# Tuning an antibody against a MarR family regulator

The target is a MarR family transcriptional regulator from Syntrophoarchaeum, or possibly one domain of it.

Target sequence: MNELEKMLRVFELFTTALGGSTKDGKILGALWMKGGPMSVYEISDATNLSLTACRNALERLERHYIIKRVKKRGDRKVYYTCEKDITKTIKKVFERLYEDLGVASGIMKGFDGGEDLKLEIDRARRYIERILGGDLNA

Starting antibody Fv: VH: EVQLQQSGPELVKPGASVKISCKASGYSLDTTPINWVKQSHGKNLEWIGLINPDRGTARYNQKFKGKATLTVDKSSRTAYMELLSLTSEDSAVYYCARALVIPFALDVWGAGTTVTVSS VL: DIQMTQTTSSLSASLGDRVTISCRASQDISRNVHWYQQKPDGTVNLLIFYVSFKHSGVPSRFSGSGSGTDYSLTISNLEQEDIATYFCQQAYYDPPTFGGGTKLEIK

In silico complex, binder last:
Amino acid sequence: MNELEKMLRVFELFTTALGGSTKDGKILGALWMKGGPMSVYEISDATNLSLTACRNALERLERHYIIKRVKKRGDRKVYYTCEKDITKTIKKVFERLYEDLGVASGIMKGFDGGEDLKLEIDRARRYIERILGGDLNA
Amino acid sequence: EVQLQQSGPELVKPGASVKISCKASGYSLDTTPINWVKQSHGKNLEWIGLINPDRGTARYNQKFKGKATLTVDKSSRTAYMELLSLTSEDSAVYYCARALVIPFALDVWGAGTTVTVSS
Amino acid sequence: DIQMTQTTSSLSASLGDRVTISCRASQDISRNVHWYQQKPDGTVNLLIFYVSFKHSGVPSRFSGSGSGTDYSLTISNLEQEDIATYFCQQAYYDPPTFGGGTKLEIK
Repeated sequence: MNELEKMLRVFELFTTALGGSTKDGKILGALWMKGGPMSVYEISDATNLSLTACRNALERLERHYIIKRVKKRGDRKVYYTCEKDITKTIKKVFERLYEDLGVASGIMKGFDGGEDLKLEIDRARRYIERILGGDLNA
Repeated sequence: EVQLQQSGPELVKPGASVKISCKASGYSLDTTPINWVKQSHGKNLEWIGLINPDRGTARYNQKFKGKATLTVDKSSRTAYMELLSLTSEDSAVYYCARALVIPFALDVWGAGTTVTVSS
Repeated sequence: DIQMTQTTSSLSASLGDRVTISCRASQDISRNVHWYQQKPDGTVNLLIFYVSFKHSGVPSRFSGSGSGTDYSLTISNLEQEDIATYFCQQAYYDPPTFGGGTKLEIK
């Protein structure tokens, strides 16, 4: 495997571990290597993916805090850039998950048939809380 | 295994136009955008633009807008560049090239097409 | 447009030498530098992309480095087949732009 293939494989593993696709990894690879903003058209050209596939992938990547939208001065196009600090991205994913599981736990109050599910949600929240309060601050 | 085959040399008169071709082989079903590069005097390389074969749209270096027109025939996997209103400054070798997933990293080049503008 | 300057237009060296070809950008290009080799017959090969990644099939004696505005291509243990002109290219800003080339000759 050449150096480019290894690099893209790393991004593929990262994005699929978070529930995305190999297309998401290819787009992240292009953004990371660029080191600056890209429009959806530039991403489509770089990855040889359709605009629809690119927009879907960018939505997934943005939802997981892997990329963000940026504005260029004097330009109305939407641009995307990636967060190069992977630890920061992982921390944000866990923080969102912790918050969402708290909402889910609250929805389960008062359900007789939901007590087992609530217990598992609360256990998962405590696990994430340990991670966020511990080694992730290194 | 990807190859770009370019059309042969062109000798043309000032004021005329010329259309050169770049045919791709070894592709999967998805065709990578074709870039065009001008080399003047055996030295200076200039990016002209690229064409996305799926969208059929081109992006141009502003310097070459009005000079070059990029098109593609999807069925034959052939890209074309037409140069208009030729002058002696257009005499050059013109390359087509494919990029890696990294923007403008041109990993496969055609052999080049020499265009000579002579009265 | 971003100017890419290769101040050395021609370089002579002996077989086995280590040579370094420099390239300077007119402003920071965020490490988006590619290097090309053009053989005397006109054949163009991508050598190095994104500063330091070797393209498939490129010999280990080629390496790239740099940051900011200053970049270089190094050839260790120069061989006869390395007779060529070497171009840098920035790919951060649109349009991408090339250096003027450095012609390498072997004594």

The site is mostly helical, with hydrophobic residues (L4, M7, M33), an acidic patch (E42, D45) and loops around G35 and N48. Numbering is sequential along each chain. All structures and outcomes here come from computation, not from experiment.

## Light-chain K54->E

What does reversing a charge in CDR-L2 do? Light-chain K54->E ranks far lower than the start and is dropped. The lysine's backbone hydrogen-bonds to target E3, whereas the mutant has no reliable pose. Glutamate offers the same backbone, so repulsion from E3 is a plausible cause.

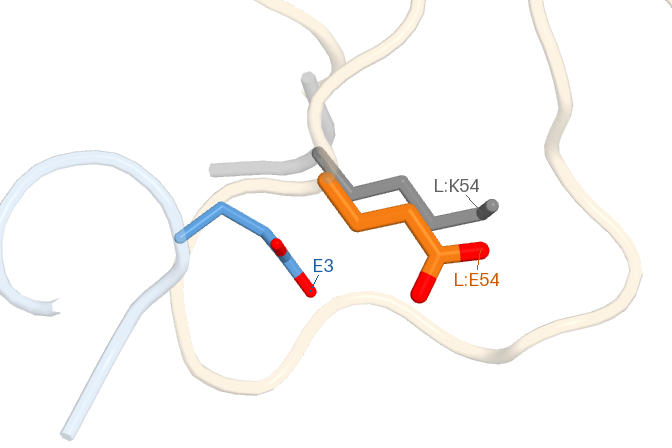
Light-chain K54->E beside target E3, with the old side chain gray, the new one orange and the target blue. In every panel, a dashed line is a polar contact in that particular model; the description keeps to bonds found in a majority of the models.

## Heavy-chain T32->I

Does a more hydrophobic CDR-H1 matter? Heavy-chain T32->I ranks about level with the start and is not kept. Isoleucine rests against target N48, which threonine only grazes, and heavy-chain V101 picks up target A30. The added packing brings no evident advantage.

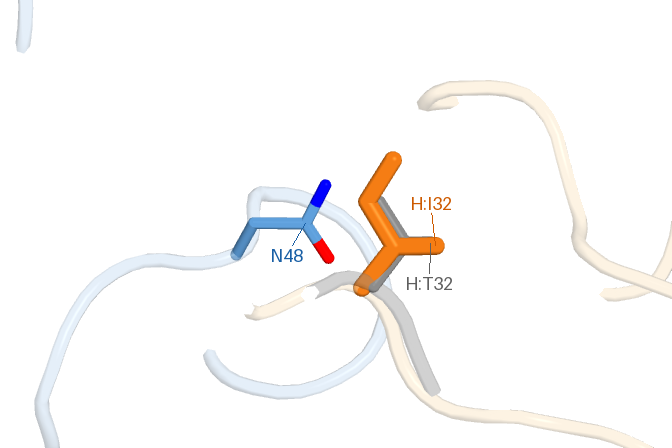
Heavy-chain T32->I beside target N48.

## Heavy-chain R59->G

What if this CDR-H2 side chain is removed? With heavy-chain R59->G, predicted affinity falls sharply, so the start stays. Arginine forms salt bridges with target E42 and D45, and without it the model cannot place the antibody confidently. Lost charge pairing is the likely reason, though glycine may also loosen the backbone.

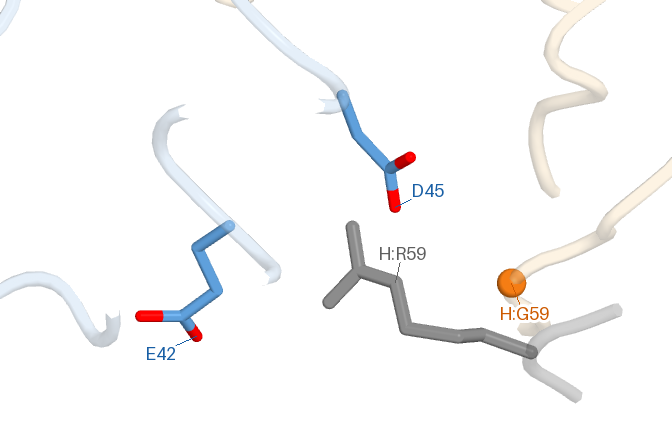
Heavy-chain R59->G with target E42 and D45.

## Heavy-chain R55->N

Can a neutral amide replace another CDR-H2 arginine? Heavy-chain R55->N is far less likely to bind than the start, by the model, and is discarded. Arginine lies against target Y41 and L51, hydrogen-bonds to S44 and pairs with D45. Asparagine yields no dependable pose, probably because it lacks both reach and charge.

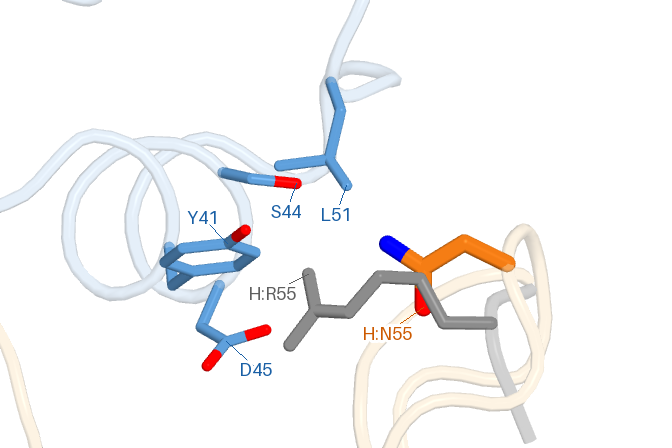
Heavy-chain R55->N with target Y41, S44, D45 and L51.

## Heavy-chain D30->T

What does removing a negative charge from CDR-H1 do? Heavy-chain D30->T leaves predicted affinity about the same, and the start stands. Aspartate only brushes target N48 and threonine makes no lasting contact, which suggests a peripheral position.

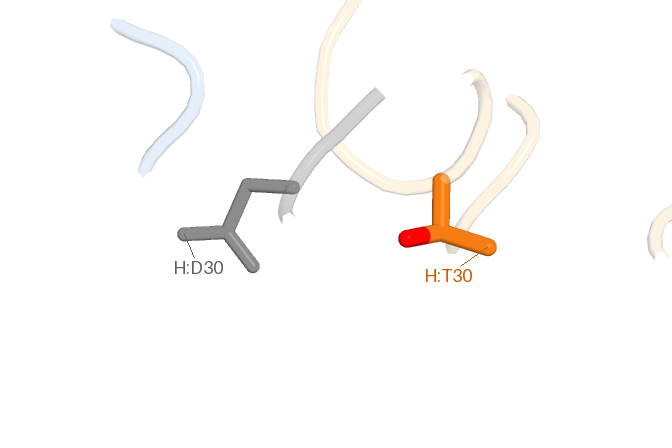
Heavy-chain D30->T, with the old binder overlaid on the new pose.

## Light-chain S30->R

How does a long, positive side chain fare in CDR-L1? Light-chain S30->R outperforms the start in silico and becomes the best design so far. Serine hardly reaches target K34 and G35, while arginine hydrogen-bonds to the backbone of G35. Its length probably brings a donor within range of that loop.

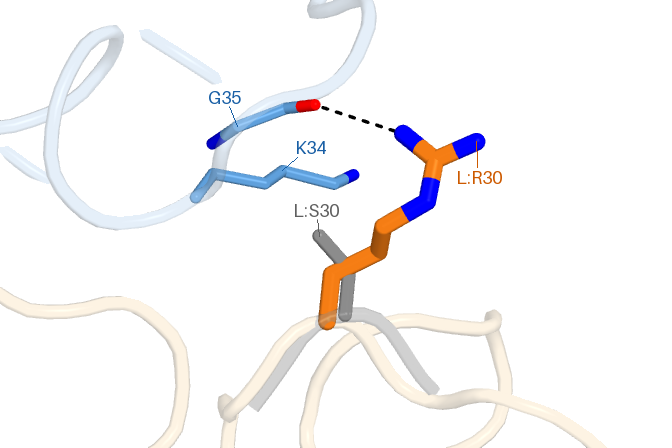
Light-chain S30->R with target K34 and G35.

## Light-chain F53->R

Does arginine suit CDR-L2? Light-chain F53->R ranks lower than the best design so far and is dropped. Phenylalanine's packing against target E3 and M33 gives way to a salt bridge with E3. Light-chain K54 loses its backbone bond to E3, although CDR-H3 gains packing. An exposed charge pair may be poor compensation for covering M33.

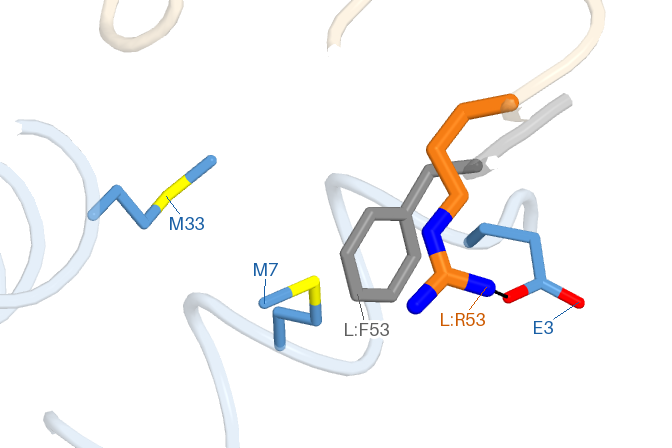
Light-chain F53->R with target E3, M7 and M33.

## Heavy-chain D54->N and light-chain F53->M

What happens when CDR-H2 and CDR-L2 change together? With heavy-chain D54->N and light-chain F53->M, predicted affinity rises, and both are carried forward.

Aspartate only skims target S50 and L51, whereas asparagine hydrogen-bonds to the backbone and side chain of target N48. Heavy-chain N52 also gains a bond to target S44. Flexible, nonpolar methionine stays on target M33 and trades E3 for M7. This trial alone cannot divide the credit.

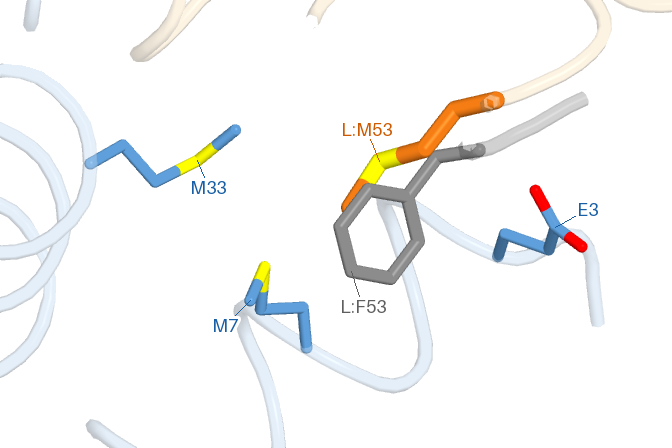
Light-chain F53->M with target E3, M7 and M33.

## Heavy-chain N54->D

What if only the heavy-chain mutation is reversed? Heavy-chain N54->D underperforms the best design so far in silico, so asparagine stays. The bonds to target N48 vanish, leaving a faint contact with S50. Heavy-chain T32 loses its packing against target N48, and heavy-chain N52 its bond to target S44. This isolates a contribution from asparagine, probably because its amide can donate hydrogen bonds and aspartate's carboxylate cannot.

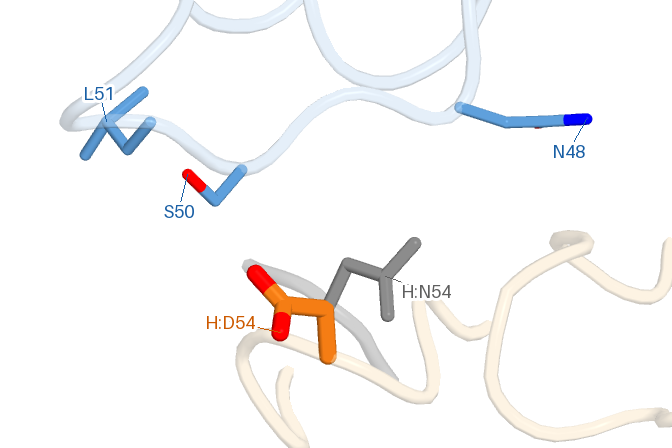
Heavy-chain N54->D with target N48, S50 and L51.

## Heavy-chain P103->V

Does CDR-H3 need its proline? Heavy-chain P103->V ranks higher and becomes the best design so far. Proline contacts target L4 and M33, and valine only M33. Heavy-chain I102 also leaves target M33, and heavy-chain N54 loses its bond to the side chain of target N48. These contacts do not explain the gain, though replacing rigid proline might let the loop relax.

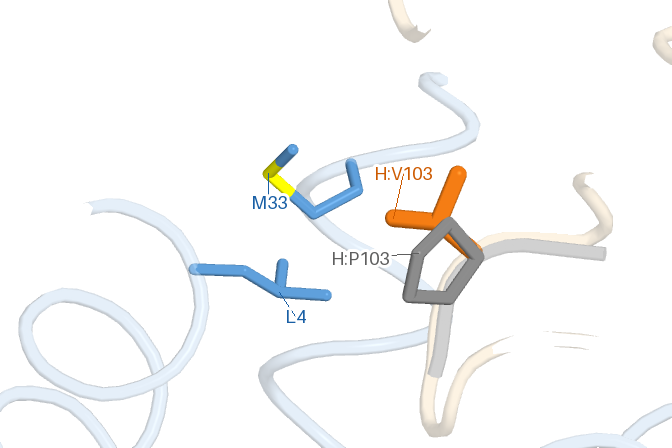
Heavy-chain P103->V with target L4 and M33.

## Heavy-chain D30->T again

Does this CDR-H1 mutation behave differently in the updated antibody? Heavy-chain D30->T ranks about level with the best design so far and is set aside. As before, a glancing contact with target N48 disappears at no apparent cost.

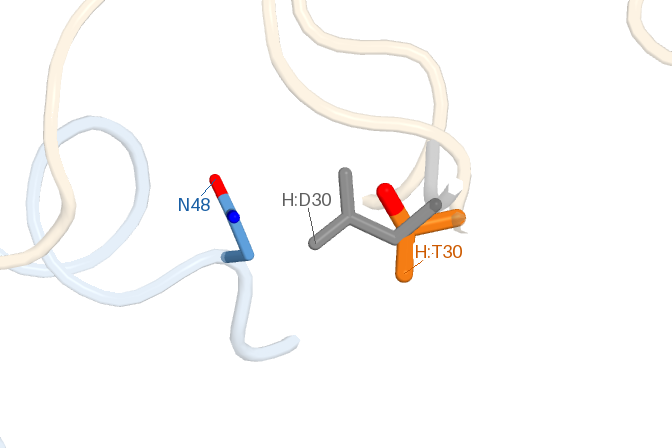
Heavy-chain D30->T near target N48.

## Light-chain K54->L

How does a nonpolar residue do at this CDR-L2 position? Predicted affinity holds steady with light-chain K54->L, which is not adopted. Lysine by now has no stable target contact, and leucine just grazes target E3. The positive charge looks dispensable here, which fits the idea that glutamate's negative charge caused the earlier fall, although the background differs.

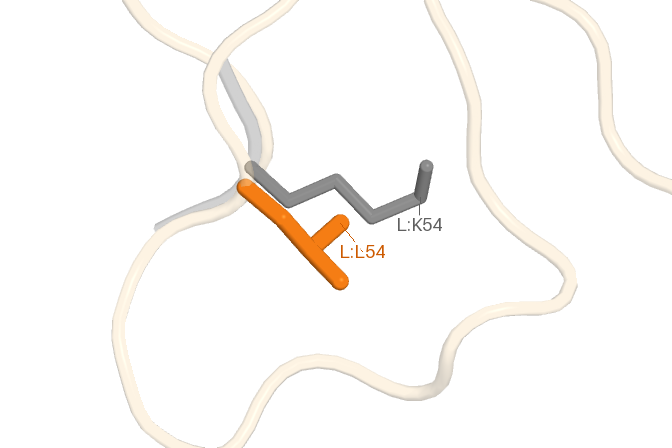
Light-chain K54->L in close-up.

## Heavy-chain T31->S and T32->A

What does trimming neighboring CDR-H1 threonines do? Heavy-chain T31->S and T32->A together rank about the same as the best design so far, and neither is kept. Position 31 has no steady hold on the target either way, while alanine at 32 scarcely reaches target N48. Threonine's packing there seems to count for little.

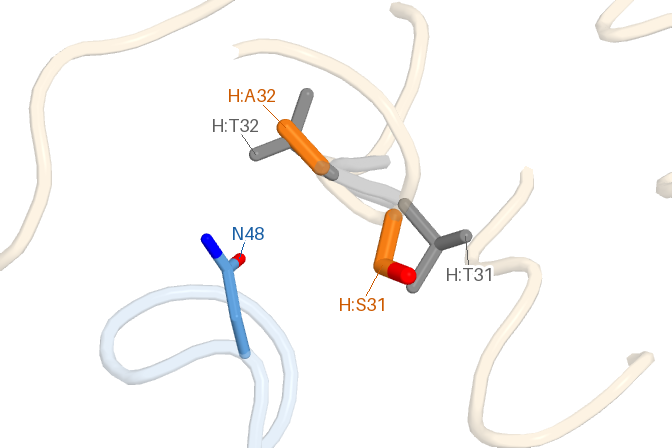
Heavy-chain T31->S and T32->A with target N48.

## Heavy-chain T31->S

And the serine alone? Heavy-chain T31->S makes no appreciable difference in silico, so threonine remains. Serine brushes target N48 where threonine has no persistent contact, apparently too lightly to matter.

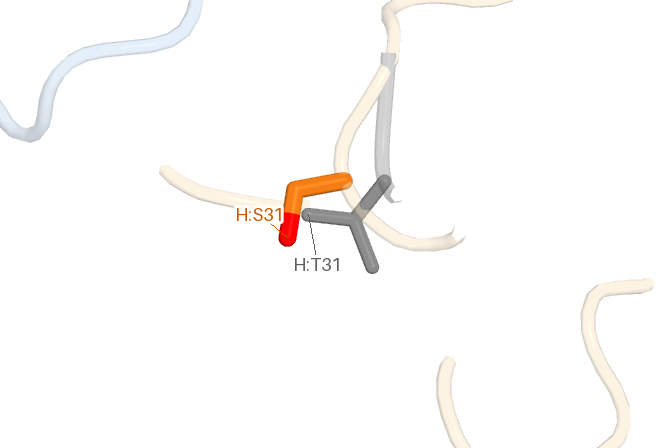
Heavy-chain T31->S in close-up.

## Heavy-chain R55->K and light-chain Y50->G

What comes of smaller side chains in CDR-H2 and CDR-L2? Heavy-chain R55->K with light-chain Y50->G is less likely to bind than the best design so far, by the model, and the pair is dropped.

Lysine preserves the salt bridge to target D45 but not the packing against Y41 and L51. Glycine gives up tyrosine's packing against target M33 and its hydrogen bond to that residue's backbone. A new bond from light-chain S56 to target N2 seems not to compensate. Either mutation, or both, could be responsible.

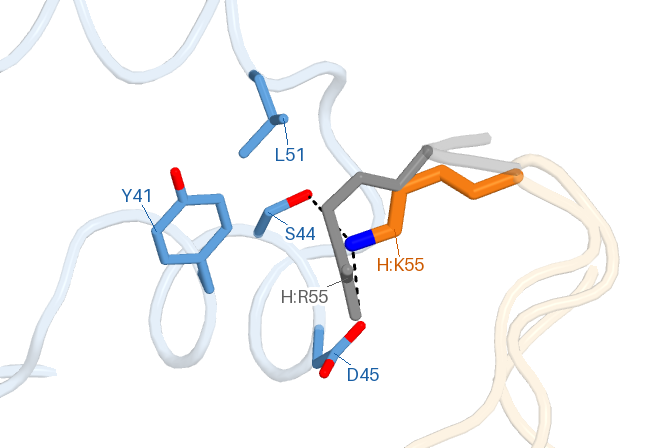
Heavy-chain R55->K with target Y41, S44, D45 and L51.

## Heavy-chain P33->Q and light-chain Y92->T

How do polar replacements in CDR-H1 and CDR-L3 fare? Heavy-chain P33->Q with light-chain Y92->T ranks far lower than the best design so far, and neither is kept.

Glutamine swaps proline's packing against target D45 for a hydrogen bond to its backbone. Threonine bonds to the backbone of target K34 but lacks tyrosine's packing over K34 and G36. Some packing appears elsewhere, yet heavy-chain L100 and I102 lose target L4 and G29 respectively, and light-chain N32 loses its bond to target K34. The interface seems to shift broadly, and neither mutation can be singled out.

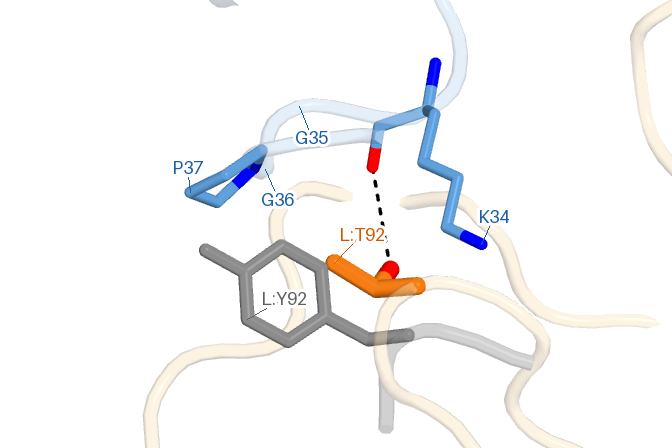
Light-chain Y92->T with target K34, G35, G36 and P37.

## The resulting design

The overall best carries heavy-chain D54->N and P103->V with light-chain S30->R and F53->M. It ranks far higher than the start, and its predicted interface is moderately confident.

Final sequence: VH: EVQLQQSGPELVKPGASVKISCKASGYSLDTTPINWVKQSHGKNLEWIGLINPNRGTARYNQKFKGKATLTVDKSSRTAYMELLSLTSEDSAVYYCARALVIVFALDVWGAGTTVTVSS VL: DIQMTQTTSSLSASLGDRVTISCRASQDIRRNVHWYQQKPDGTVNLLIFYVSMKHSGVPSRFSGSGSGTDYSLTISNLEQEDIATYFCQQAYYDPPTFGGGTKLEIK

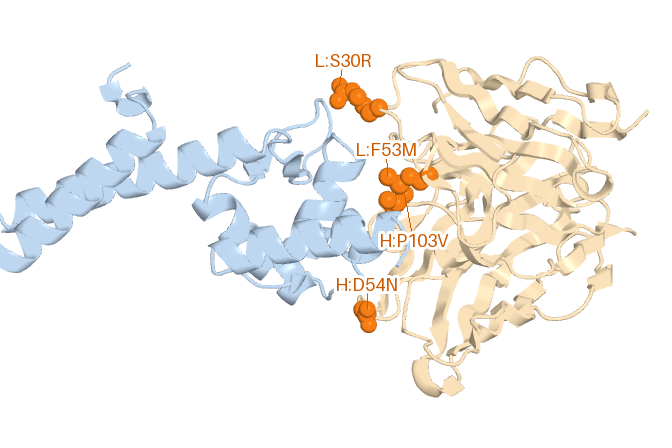
The final complex, with the target pale blue, the binder pale orange and the mutated side chains as orange spheres.

## What this target wants

At the target's acidic patch around D45, the predictions favor arginines at heavy-chain 55 and 59, the former also lying against target Y41 and L51. At the target's loops, they favor hydrogen-bond donors that reach the backbone: asparagine at heavy-chain 54 for target N48, and arginine at light-chain 30 for target G35.

The modelled hydrophobic surface around target L4, M7 and M33 is covered by heavy-chain L100, I102 and V103 and light-chain F49, Y50 and M53. Valine is preferred to proline at heavy-chain 103, and a nonpolar side chain to arginine at light-chain 53. Heavy-chain P33 and light-chain Y50 and Y92 look worth retaining, though each is changed only as part of a pair.

Heavy-chain positions 30 to 32 tolerate the mutations tried. The predictions argue against acidic residues at position 54 of either chain, against shortening the CDR-H2 arginines, and against trading away packing simply to add a polar contact.